Target, a DUF985 domain-containing protein: MKQTANAWINAFKMEKHPEGGYYKPVYKSGLDVRGRGGETRAAYTSIYFLLGRNDVSRFHKLTADEIWYYHAGAPLTVHMIDPKGRYETARLGLNLDQGEQPQLLVPAGIIFGATPDEGHPESDFALVSCMVAPGFEFSDFTLFDRKDLLAIYPQHEAIVRRLTRP

Starting design, a 66-residue minibinder: SREERVEREFRALEDALEGGDNLAVYLLIIRLYRESGGFSPEEAARLRRMSRDFQDYMYDSARRRR

Computed backbone of the complex, before any changes:
């Protein structure tokens, strides 16, 4: 049976994410590790993340690694800007012949966001898991304003405008 | 004053927590961390405590009961 964005959102009781799309926190490790600053952290955290046809994940950054694991729906595109300002993309999905990959590492310090496959004929969503290690904390999270990113990366104006609030 | 503005933001966070408005809580924590470079040690500790408590709530640690 074909599933819709709303069916998944309702079944998992997903909530809106400030970066865009919907999420459901799932696992926070009971195992502690030391973070880069010597602080105690959960070894990992993991969420479900859903990006609907009309959603984007806005440009944000973490000071920890994040791995995306594709689960269902249409493919999606992860957009990345590295510390040198180089822009690259990766397509998450199962269609290997078309350059899609089922998982992706976004290293700590990379600015990243995501766009849906808006024209996909069969699915109005992409569902992934996102695992952060060491575990997510709000002190690590940056959500970017358009003005700030355009000041730094005017060469990437189109994608910056698409993945930031006006 | 700076202290008055910061206190208003903490009160908005407390109100959002009491109201169960998880999106508002998330956004307010992000905004407070953005401003935290100018926080007193007490303000920084308060933010750390509140954000970790909310994160624990988000990961459903209290709801793992059988």
């Amino acid at each position: 049976m074909k599933q819709t964005a709303n069916a998944w959102i309702n079944a998992f009781k997903m909530e809106k994410h400030p970066e865009g799309g919907y999420y459901k926190p799932v696992y926070k490790s009971g195992l502690d590790v030391r973070g880069r600053g010597g602080e105690t952290r959960a070894a990992y955290t993991s969420i479900y993340f859903l990006l609907g046809r009309n959603d984007v994940s806005r440009f944000h950054k973490l000071t920890a690694d994040e791995i995306w694991y594709y689960h269902a729906g249409a493919p999606l595109t992860v957009h990345m800007i590295d510390p040198k300002g180089r822009y690259e993309t990766a397509r998450l999905g199962l269609n290997l012949d078309q350059g899609e990959q089922p998982q992706l590492l976004v290293p700590a310090g990379i600015i990243f966001g995501a766009t849906p496959d808006e024209g996909h004929p069969e699915s109005d969503f992409a569902l992934v898991s996102c695992m952060v290690a060491p575990g997510f904390e709000f002190s690590d999270f940056t959500l970017f304003d358009r003005k700030d990113l355009l000041a730094i990366y005017p060469q990437h104006e189109a994608i910056v405008r698409r993945l930031t609030r006006p | 004053s700076r202290e008055e503005r910061v206190e208003r933001e903490f009160r908005a966070l407390e109100d959002a927590l009491e109201g169960g408005d998880n999106l508002a809580v998330y956004l307010l924590i992000i905004r407070l961390y953005r401003e935290s470079g100018g926080f007193s040690p007490e303000e920084a500790a308060r933010l750390r405590r509140m954000s970790r408590d909310f994160q624990d709530y988000m990961y459903d640690s209290a709801r793992r009961r059988r």

The site is a stretch of the target's strands and loops with a short helical turn. The binder's second helix lies against target His17 and Pro18, its third runs along target Pro25 to Lys28, and both meet target Phe138. No experiment backs what follows: structures and binding outcomes alike are predictions.

Q: Binder Phe54 rests on target Phe138, and binder Asp56 forms a salt bridge with target Lys28. Would you expect Phe54 to Asn with Asp56 to Arg to loosen the binder's hold?

A: Yes, the predicted hold loosens greatly, and no reliable bound structure emerges. Losing an aromatic contact and putting a positive charge beside a lysine could each be responsible. The starting design stays.

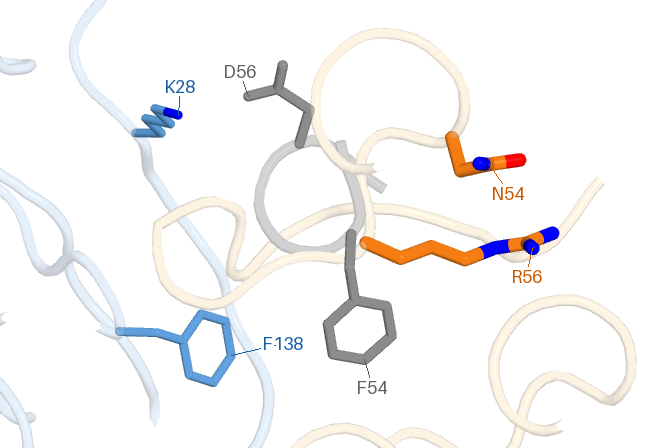
Phe54 to Asn and Asp56 to Arg, overlaid on the earlier pose near target Lys28 and Phe138, with old side chains gray, new ones orange and target residues blue. In every panel, a dashed line is a polar contact in that particular model; a bond that most other predictions lack is treated as absent in the text.

Q: Binder Ser51 touches target Phe138, while binder Arg52 pairs with target Glu137 and lies near target Arg41. Can you assess whether Ser51 to Pro with Arg52 to Asn damages binding?

A: It does; predicted binding suffers badly, and the binder's placement is uncertain. Proline lacks the backbone hydrogen a helix needs and may distort the third helix, though the mutations are not separated. Neither is kept.

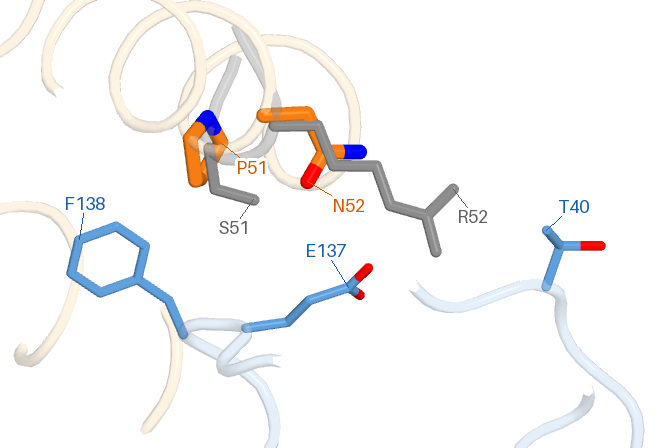
Ser51 to Pro and Arg52 to Asn, with target Thr40, Glu137 and Phe138.

Q: Binder Gln55 lies against target Phe136 and hydrogen-bonds to its backbone. Is binding preserved in the Gln55 to Asn mutant?

A: Preserved and improved, by prediction. Asn55 keeps the hydrogen bond without the packing, and binder Arg52 now packs against target Glu137. The shorter amide may let the helix sit more snugly. This becomes the best design so far.

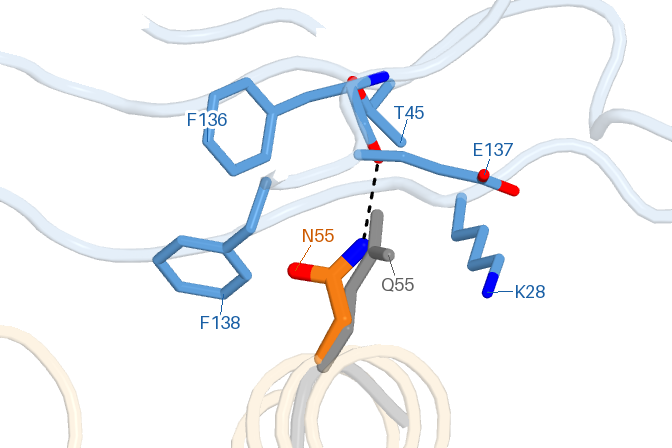
Gln55 to Asn, with target Phe136, Glu137 and Phe138.

Q: Binder Leu23 contacts target Lys16 and Pro18; binder Arg65 has no lasting partner. Would you expect Leu23 to Tyr with Arg65 to Glu to loosen the hold?

A: No, the modelled hold tightens. Binder Tyr23 spans target Lys16, His17 and Pro18 and hydrogen-bonds to target Arg165, while binder Glu65 forms a salt bridge with target Lys24. Binder Ile30 loses touch with target Pro18. The broader ring and the complementary charge could both help, and both carry forward.

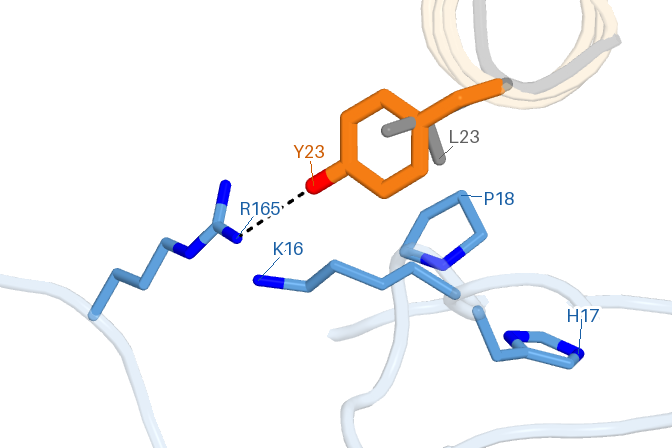
Leu23 to Tyr, with target Lys16, His17, Pro18 and Arg165.

Q: Binder Arg34 bonds to target Asp145 and the backbone of target Leu143; binder Arg48 now bonds to target Glu137 and Ser139. Does Arg34 to Ile with Arg48 to Ala damage binding?

A: It does; computed binding suffers. Neither replacement holds a contact, and binder Tyr23 loses target His17 and Arg165. Removing polar links at both positions at once probably accounts for the drop. The mutant is set aside.

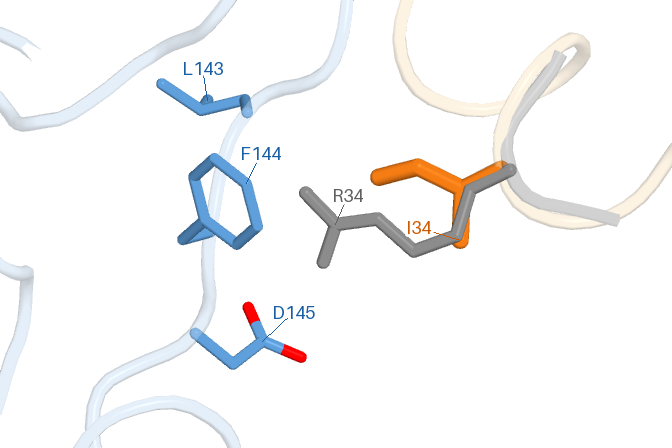
Arg34 to Ile, with target Leu143, Phe144 and Asp145.

Q: Binder Arg52 has a salt bridge with target Glu137. Is binding preserved with Arg52 to Thr?

A: Yes, predicted binding is essentially preserved. Thr52 only grazes target Glu137, so that bridge seems dispensable, which points toward proline as the trouble in the earlier pair. With no gain, Arg52 stays.

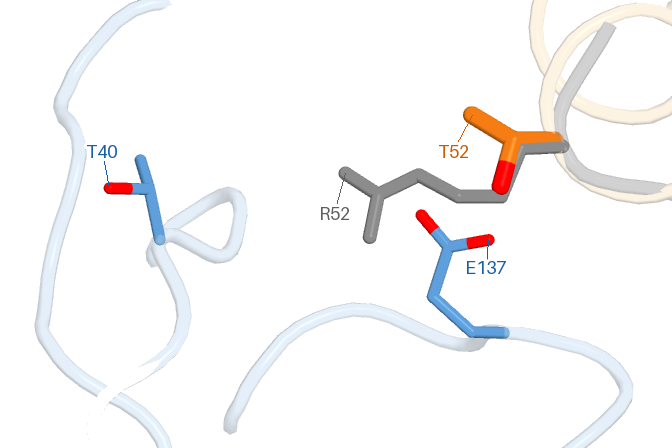
Arg52 to Thr, with target Thr40 and Glu137.

Q: Binder Asp56 and Glu65 form salt bridges with target Lys28 and Lys24, respectively. Would you expect Asp56 to Asn with Glu65 to Gln to loosen the hold?

A: No, the predicted hold is about the same. Each amide hydrogen-bonds to the same lysine as before, so a neutral acceptor apparently serves as well as a charge. The acidic residues remain.

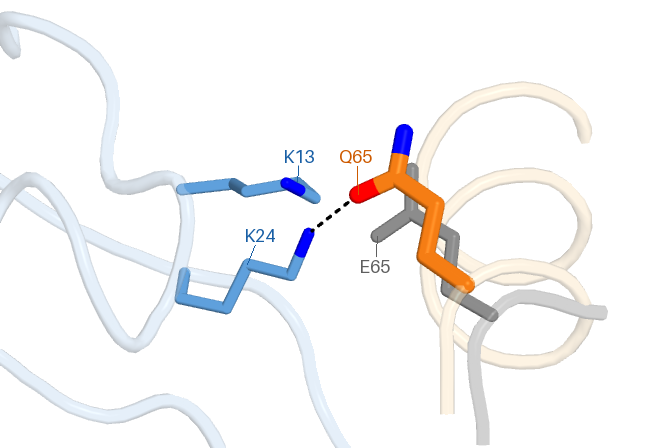
Glu65 to Gln, with target Lys13 and Lys24.

Q: Binder Tyr26 nestles among target His17, Pro18, Tyr23 and Phe138, hydrogen-bonding to His17. Binder Arg34 links to target Leu143 and Asp145. Does Tyr26 to His with Arg34 to Asn damage binding?

A: It doesn't; modelled binding is stable. Binder His26 keeps the packing and hydrogen-bonds to target Tyr23, while binder Asn34 keeps only the backbone bond to target Leu143. Binder Tyr23 loses target His17 and Arg165, but binder Ile30 and Asn55 gain packing. A ring at 26 and a hydrogen-bond donor at 34 may suffice. Neither mutation is adopted.

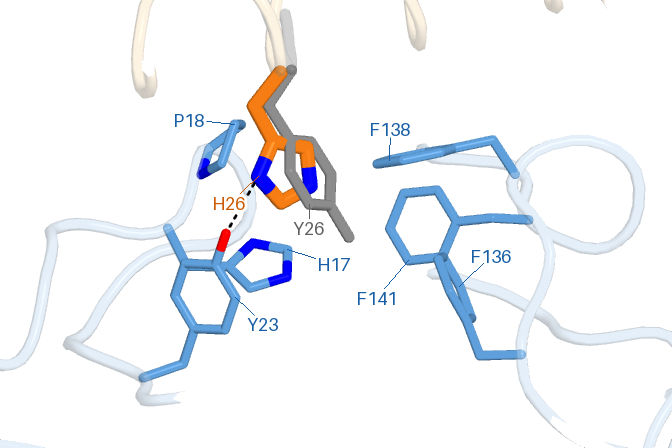
Tyr26 to His, with target His17, Pro18, Tyr23 and Phe138.

Q: Binder Tyr23 covers target Lys16 to Pro18 and bonds to target Arg165; binder Glu65 pairs with target Lys24. Is binding preserved in the Tyr23 to Lys, Glu65 to Phe mutant?

A: No, predicted binding is reduced. Binder Lys23 touches only target Pro18, binder Phe65 finds no regular partner, and binder Arg66 lets go of target Val26 and Tyr27. Both mutations remove contacts with basic parts of the target, so either could be at fault. Both are dropped.

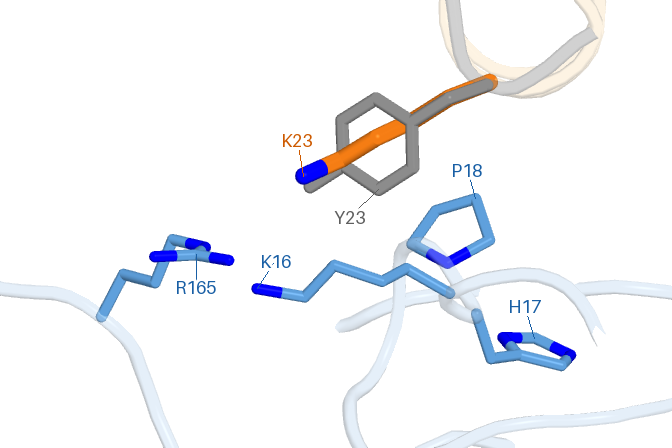
Tyr23 to Lys, with target Lys16, His17, Pro18 and Arg165.

Q: Binder Arg63 makes no consistent contact with the target. Would you expect Arg63 to Glu to loosen the hold?

A: No, the computed hold hardly changes. Glu63 also lacks a partner, which probably explains why reversing the charge matters so little. Arg63 stays.

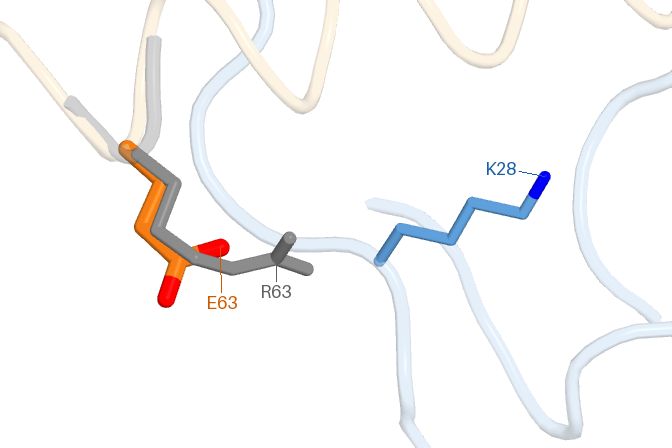
Arg63 to Glu, with target Lys28.

Q: Binder Tyr26 packs among target His17, Pro18, Tyr23 and Phe138 and hydrogen-bonds to His17; binder Ser61 has no regular contact. Does Tyr26 to Phe with Ser61 to Lys damage binding?

A: It doesn't; predicted binding improves. Binder Phe26 keeps the packing without the hydrogen bond, and binder Lys61 forms a salt bridge with target Glu15, despite lying near target Lys24. Binder Tyr23 loses its bond to target Arg165. The gain could come from the less polar ring, the new bridge or both. This is now the best design so far.

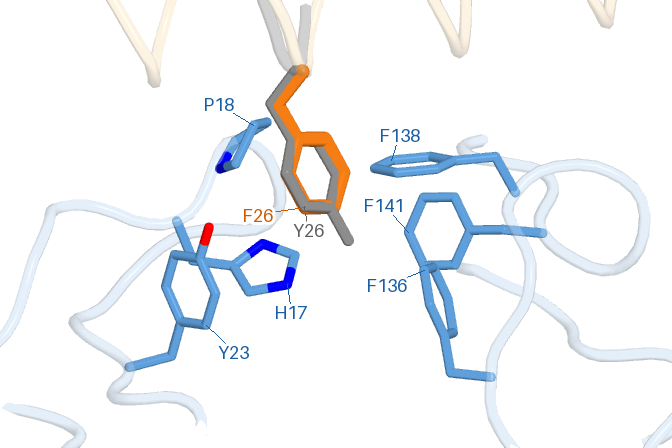
Tyr26 to Phe, with target His17, Pro18, Tyr23 and Phe138.

Q: Binder Tyr59 lies across target Pro25, Val26, Tyr27, Lys28 and Thr45. Is binding preserved with Tyr59 to Phe?

A: Yes, essentially preserved in the prediction. Phe59 keeps those contacts and adds target Ile47, and binder Arg48, lately without a partner, hydrogen-bonds to target Ser139. The ring seems to matter more than the hydroxyl. Tyr59 is retained.

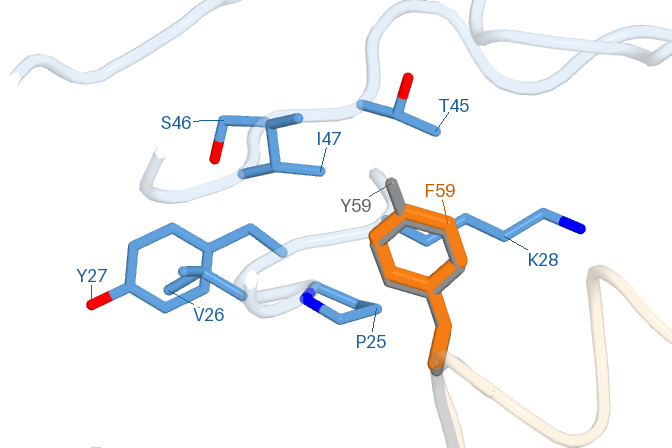
Tyr59 to Phe, with target Pro25 to Lys28, Thr45 and Ile47.

Q: Binder Leu27 touches target Pro18, and binder Tyr59 covers target Pro25 to Lys28 and Thr45. Would you expect Leu27 to Ile with Tyr59 to Phe to loosen the hold?

A: No, the modelled hold is much the same. Ile27 still meets target Pro18, and Phe59 again reaches target Ile47. Either aliphatic shape appears to suit the proline. The best design so far stands.

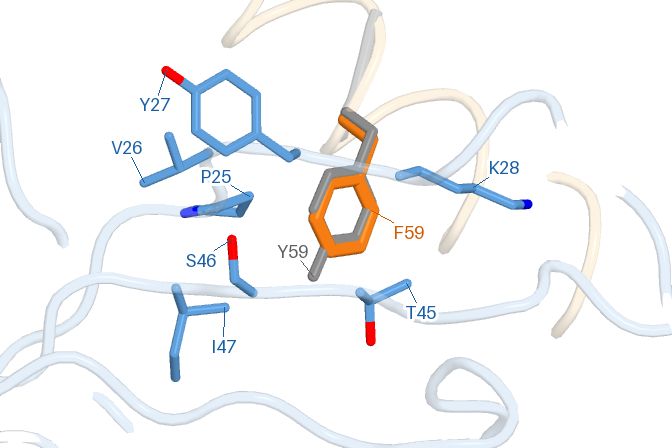
Tyr59 to Phe in the Ile27 mutant, with target Pro25 to Lys28 and Ile47.

Q: Binder Tyr23 lies over target Lys16, His17 and Pro18, and binder Met58 rests on target Pro25. Does Tyr23 to Lys with Met58 to Lys damage binding?

A: It does; predicted binding suffers. Binder Lys23 loses the packing and sits near the like charge of target Arg165, and binder Asn22 loses its hydrogen bond to target Glu15. Binder Lys58 still touches target Pro25 and also bonds to target Tyr23. Both mutants carrying Lys23 fare worse, making it the likelier cause, though it is never tested alone. Neither mutation is kept.

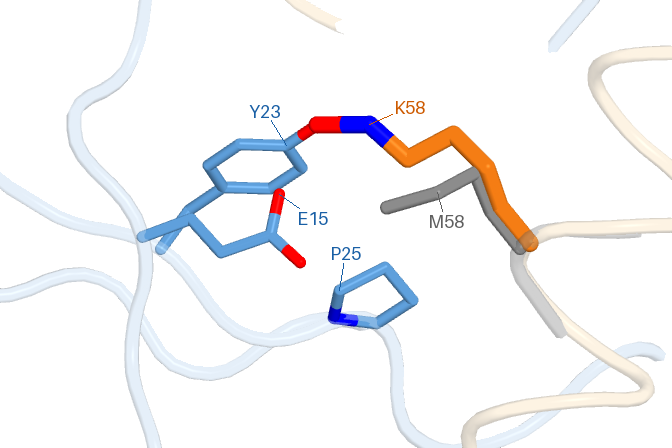
Met58 to Lys, with target Glu15, Tyr23 and Pro25.

Q: Binder Arg48 has no stable contact at this stage, while binder Tyr59 spans target Pro25 to Lys28 and Thr45. Is binding preserved with Arg48 to His and Tyr59 to Phe?

A: Yes, computed binding is about level. His48 just brushes target Glu137, and Phe59 matches the tyrosine's contacts. Position 48 seems to contribute little in this design, which stays as it is.

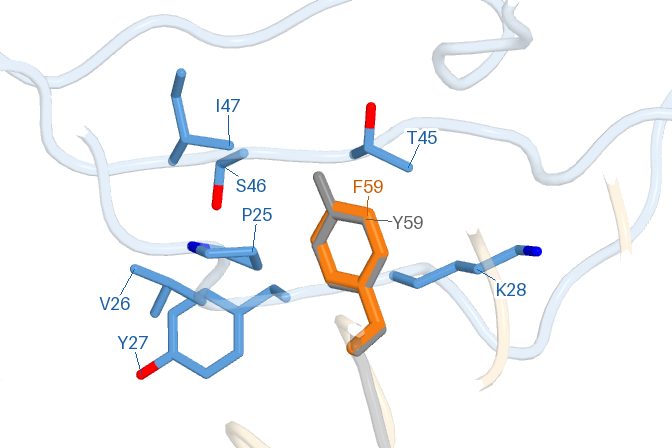
Tyr59 to Phe in the His48 mutant, with target Pro25 to Lys28 and Thr45.

Q: Binder Asn22 hydrogen-bonds to target Glu15, and binder Tyr59 rests on target Pro25 to Lys28 and Thr45. Would you expect Asn22 to His with Tyr59 to Phe to loosen the hold?

A: No, the predicted hold is essentially unchanged. His22 keeps the bond and also packs against target Glu15, suggesting that either donor will do, and Phe59 adds target Ile47. The extra contacts bring no clear gain, and the mutant is not adopted.

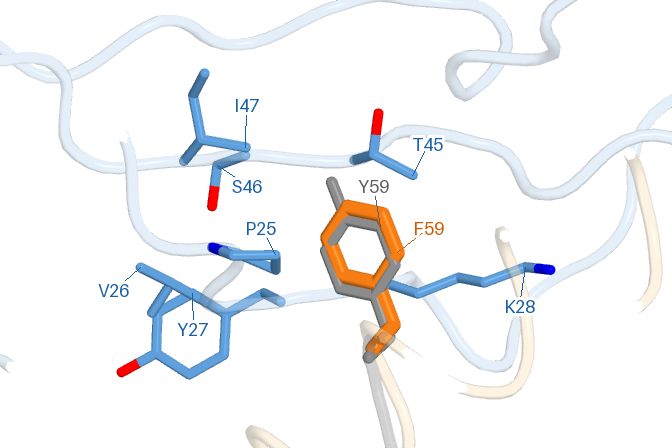
Tyr59 to Phe in the His22 mutant, with target Pro25 to Lys28 and Ile47.

Q: Binder Ala44 has no regular target contact, and binder Ala62 touches target Pro25. Does Ala44 to Ser with Ala62 to Gly damage binding?

A: It doesn't; modelled binding is stable. Ser44 remains unengaged, and Gly62 only skims target Lys24 and Pro25. New packing by binder Phe26, Tyr59 and Arg66 may offset the lost methyl group. Both alanines stay.

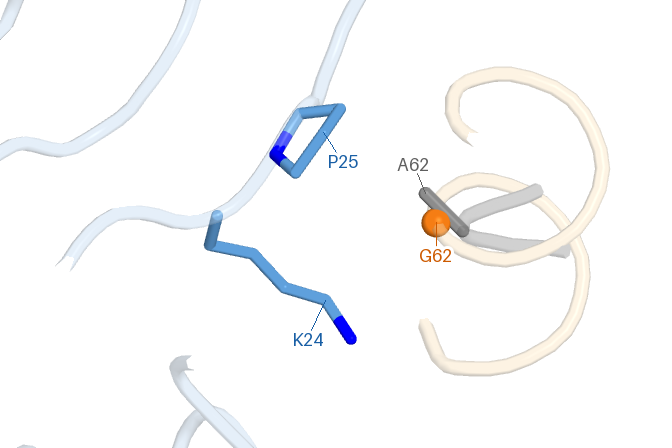
Ala62 to Gly, with target Lys24 and Pro25.

Q: Binder Ser51 sits against target Phe138, and binder Asp56 pairs with target Lys28. Is binding preserved with Ser51 to Phe and Asp56 to Ser?

A: No, predicted binding is greatly reduced. Phe51 contacts target Phe138, but binder Tyr33 no longer does, and binder Arg52 stops packing on target Glu137. Ser56 scarcely reaches target Lys28. The bulky ring probably crowds its neighbours, though losing the lysine contact may contribute too. Both mutations are discarded.

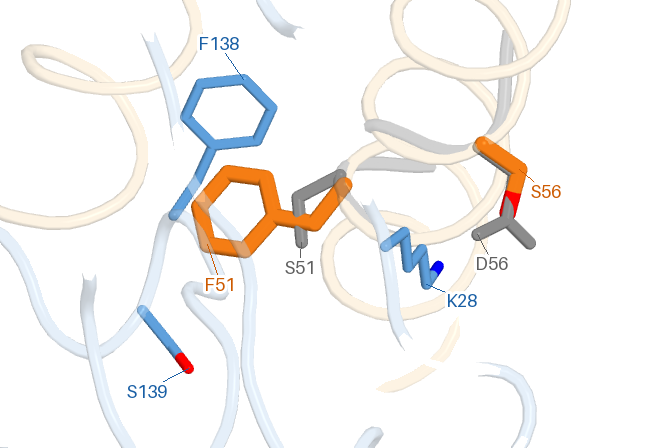
Ser51 to Phe and Asp56 to Ser, with target Lys28, Phe138 and Ser139.

The best design overall carries Leu23 to Tyr, Tyr26 to Phe, Gln55 to Asn, Ser61 to Lys and Arg65 to Glu. It is predicted to bind far better than the starting design, with a confidently modelled interface.

Final design: SREERVEREFRALEDALEGGDNYAVFLLIIRLYRESGGFSPEEAARLRRMSRDFNDYMYDKARRER

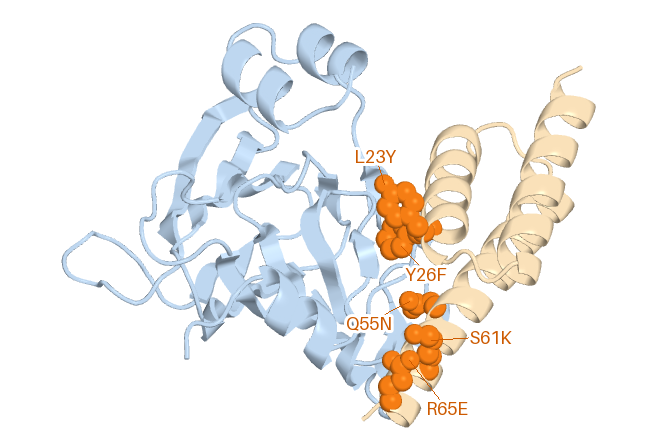
The final complex, with the target pale blue, the binder pale orange and the mutated side chains as orange spheres.

The predictions favor a binder that surrounds target Phe138, here with Phe26, Ile29, Tyr33, Ser51 and Phe54. They favor rings at binder positions 23 and 26 against target His17 and Pro18, an aliphatic side chain at 27, and Tyr or Phe at 59 across target Pro25 to Lys28.

Among polar contacts, they favor Asn at binder position 55 for the target Phe136 backbone, the only gain traced to a single mutation. Acids or amides at binder positions 56 and 65 suit target Lys28 and Lys24, a donor at 22 and Lys at 61 suit target Glu15, and a donor at 34 suits the target Leu143 backbone. Binder positions 44, 52 and 63 tolerate the changes tried.

The predictions disfavor Pro or Phe at binder position 51, Lys at 23, loss of the ring at 54, Arg or Ser at 56, Phe at 65, and nonpolar residues at both 34 and 48. Each of these cautions comes from paired mutations, so the individual blame remains an inference.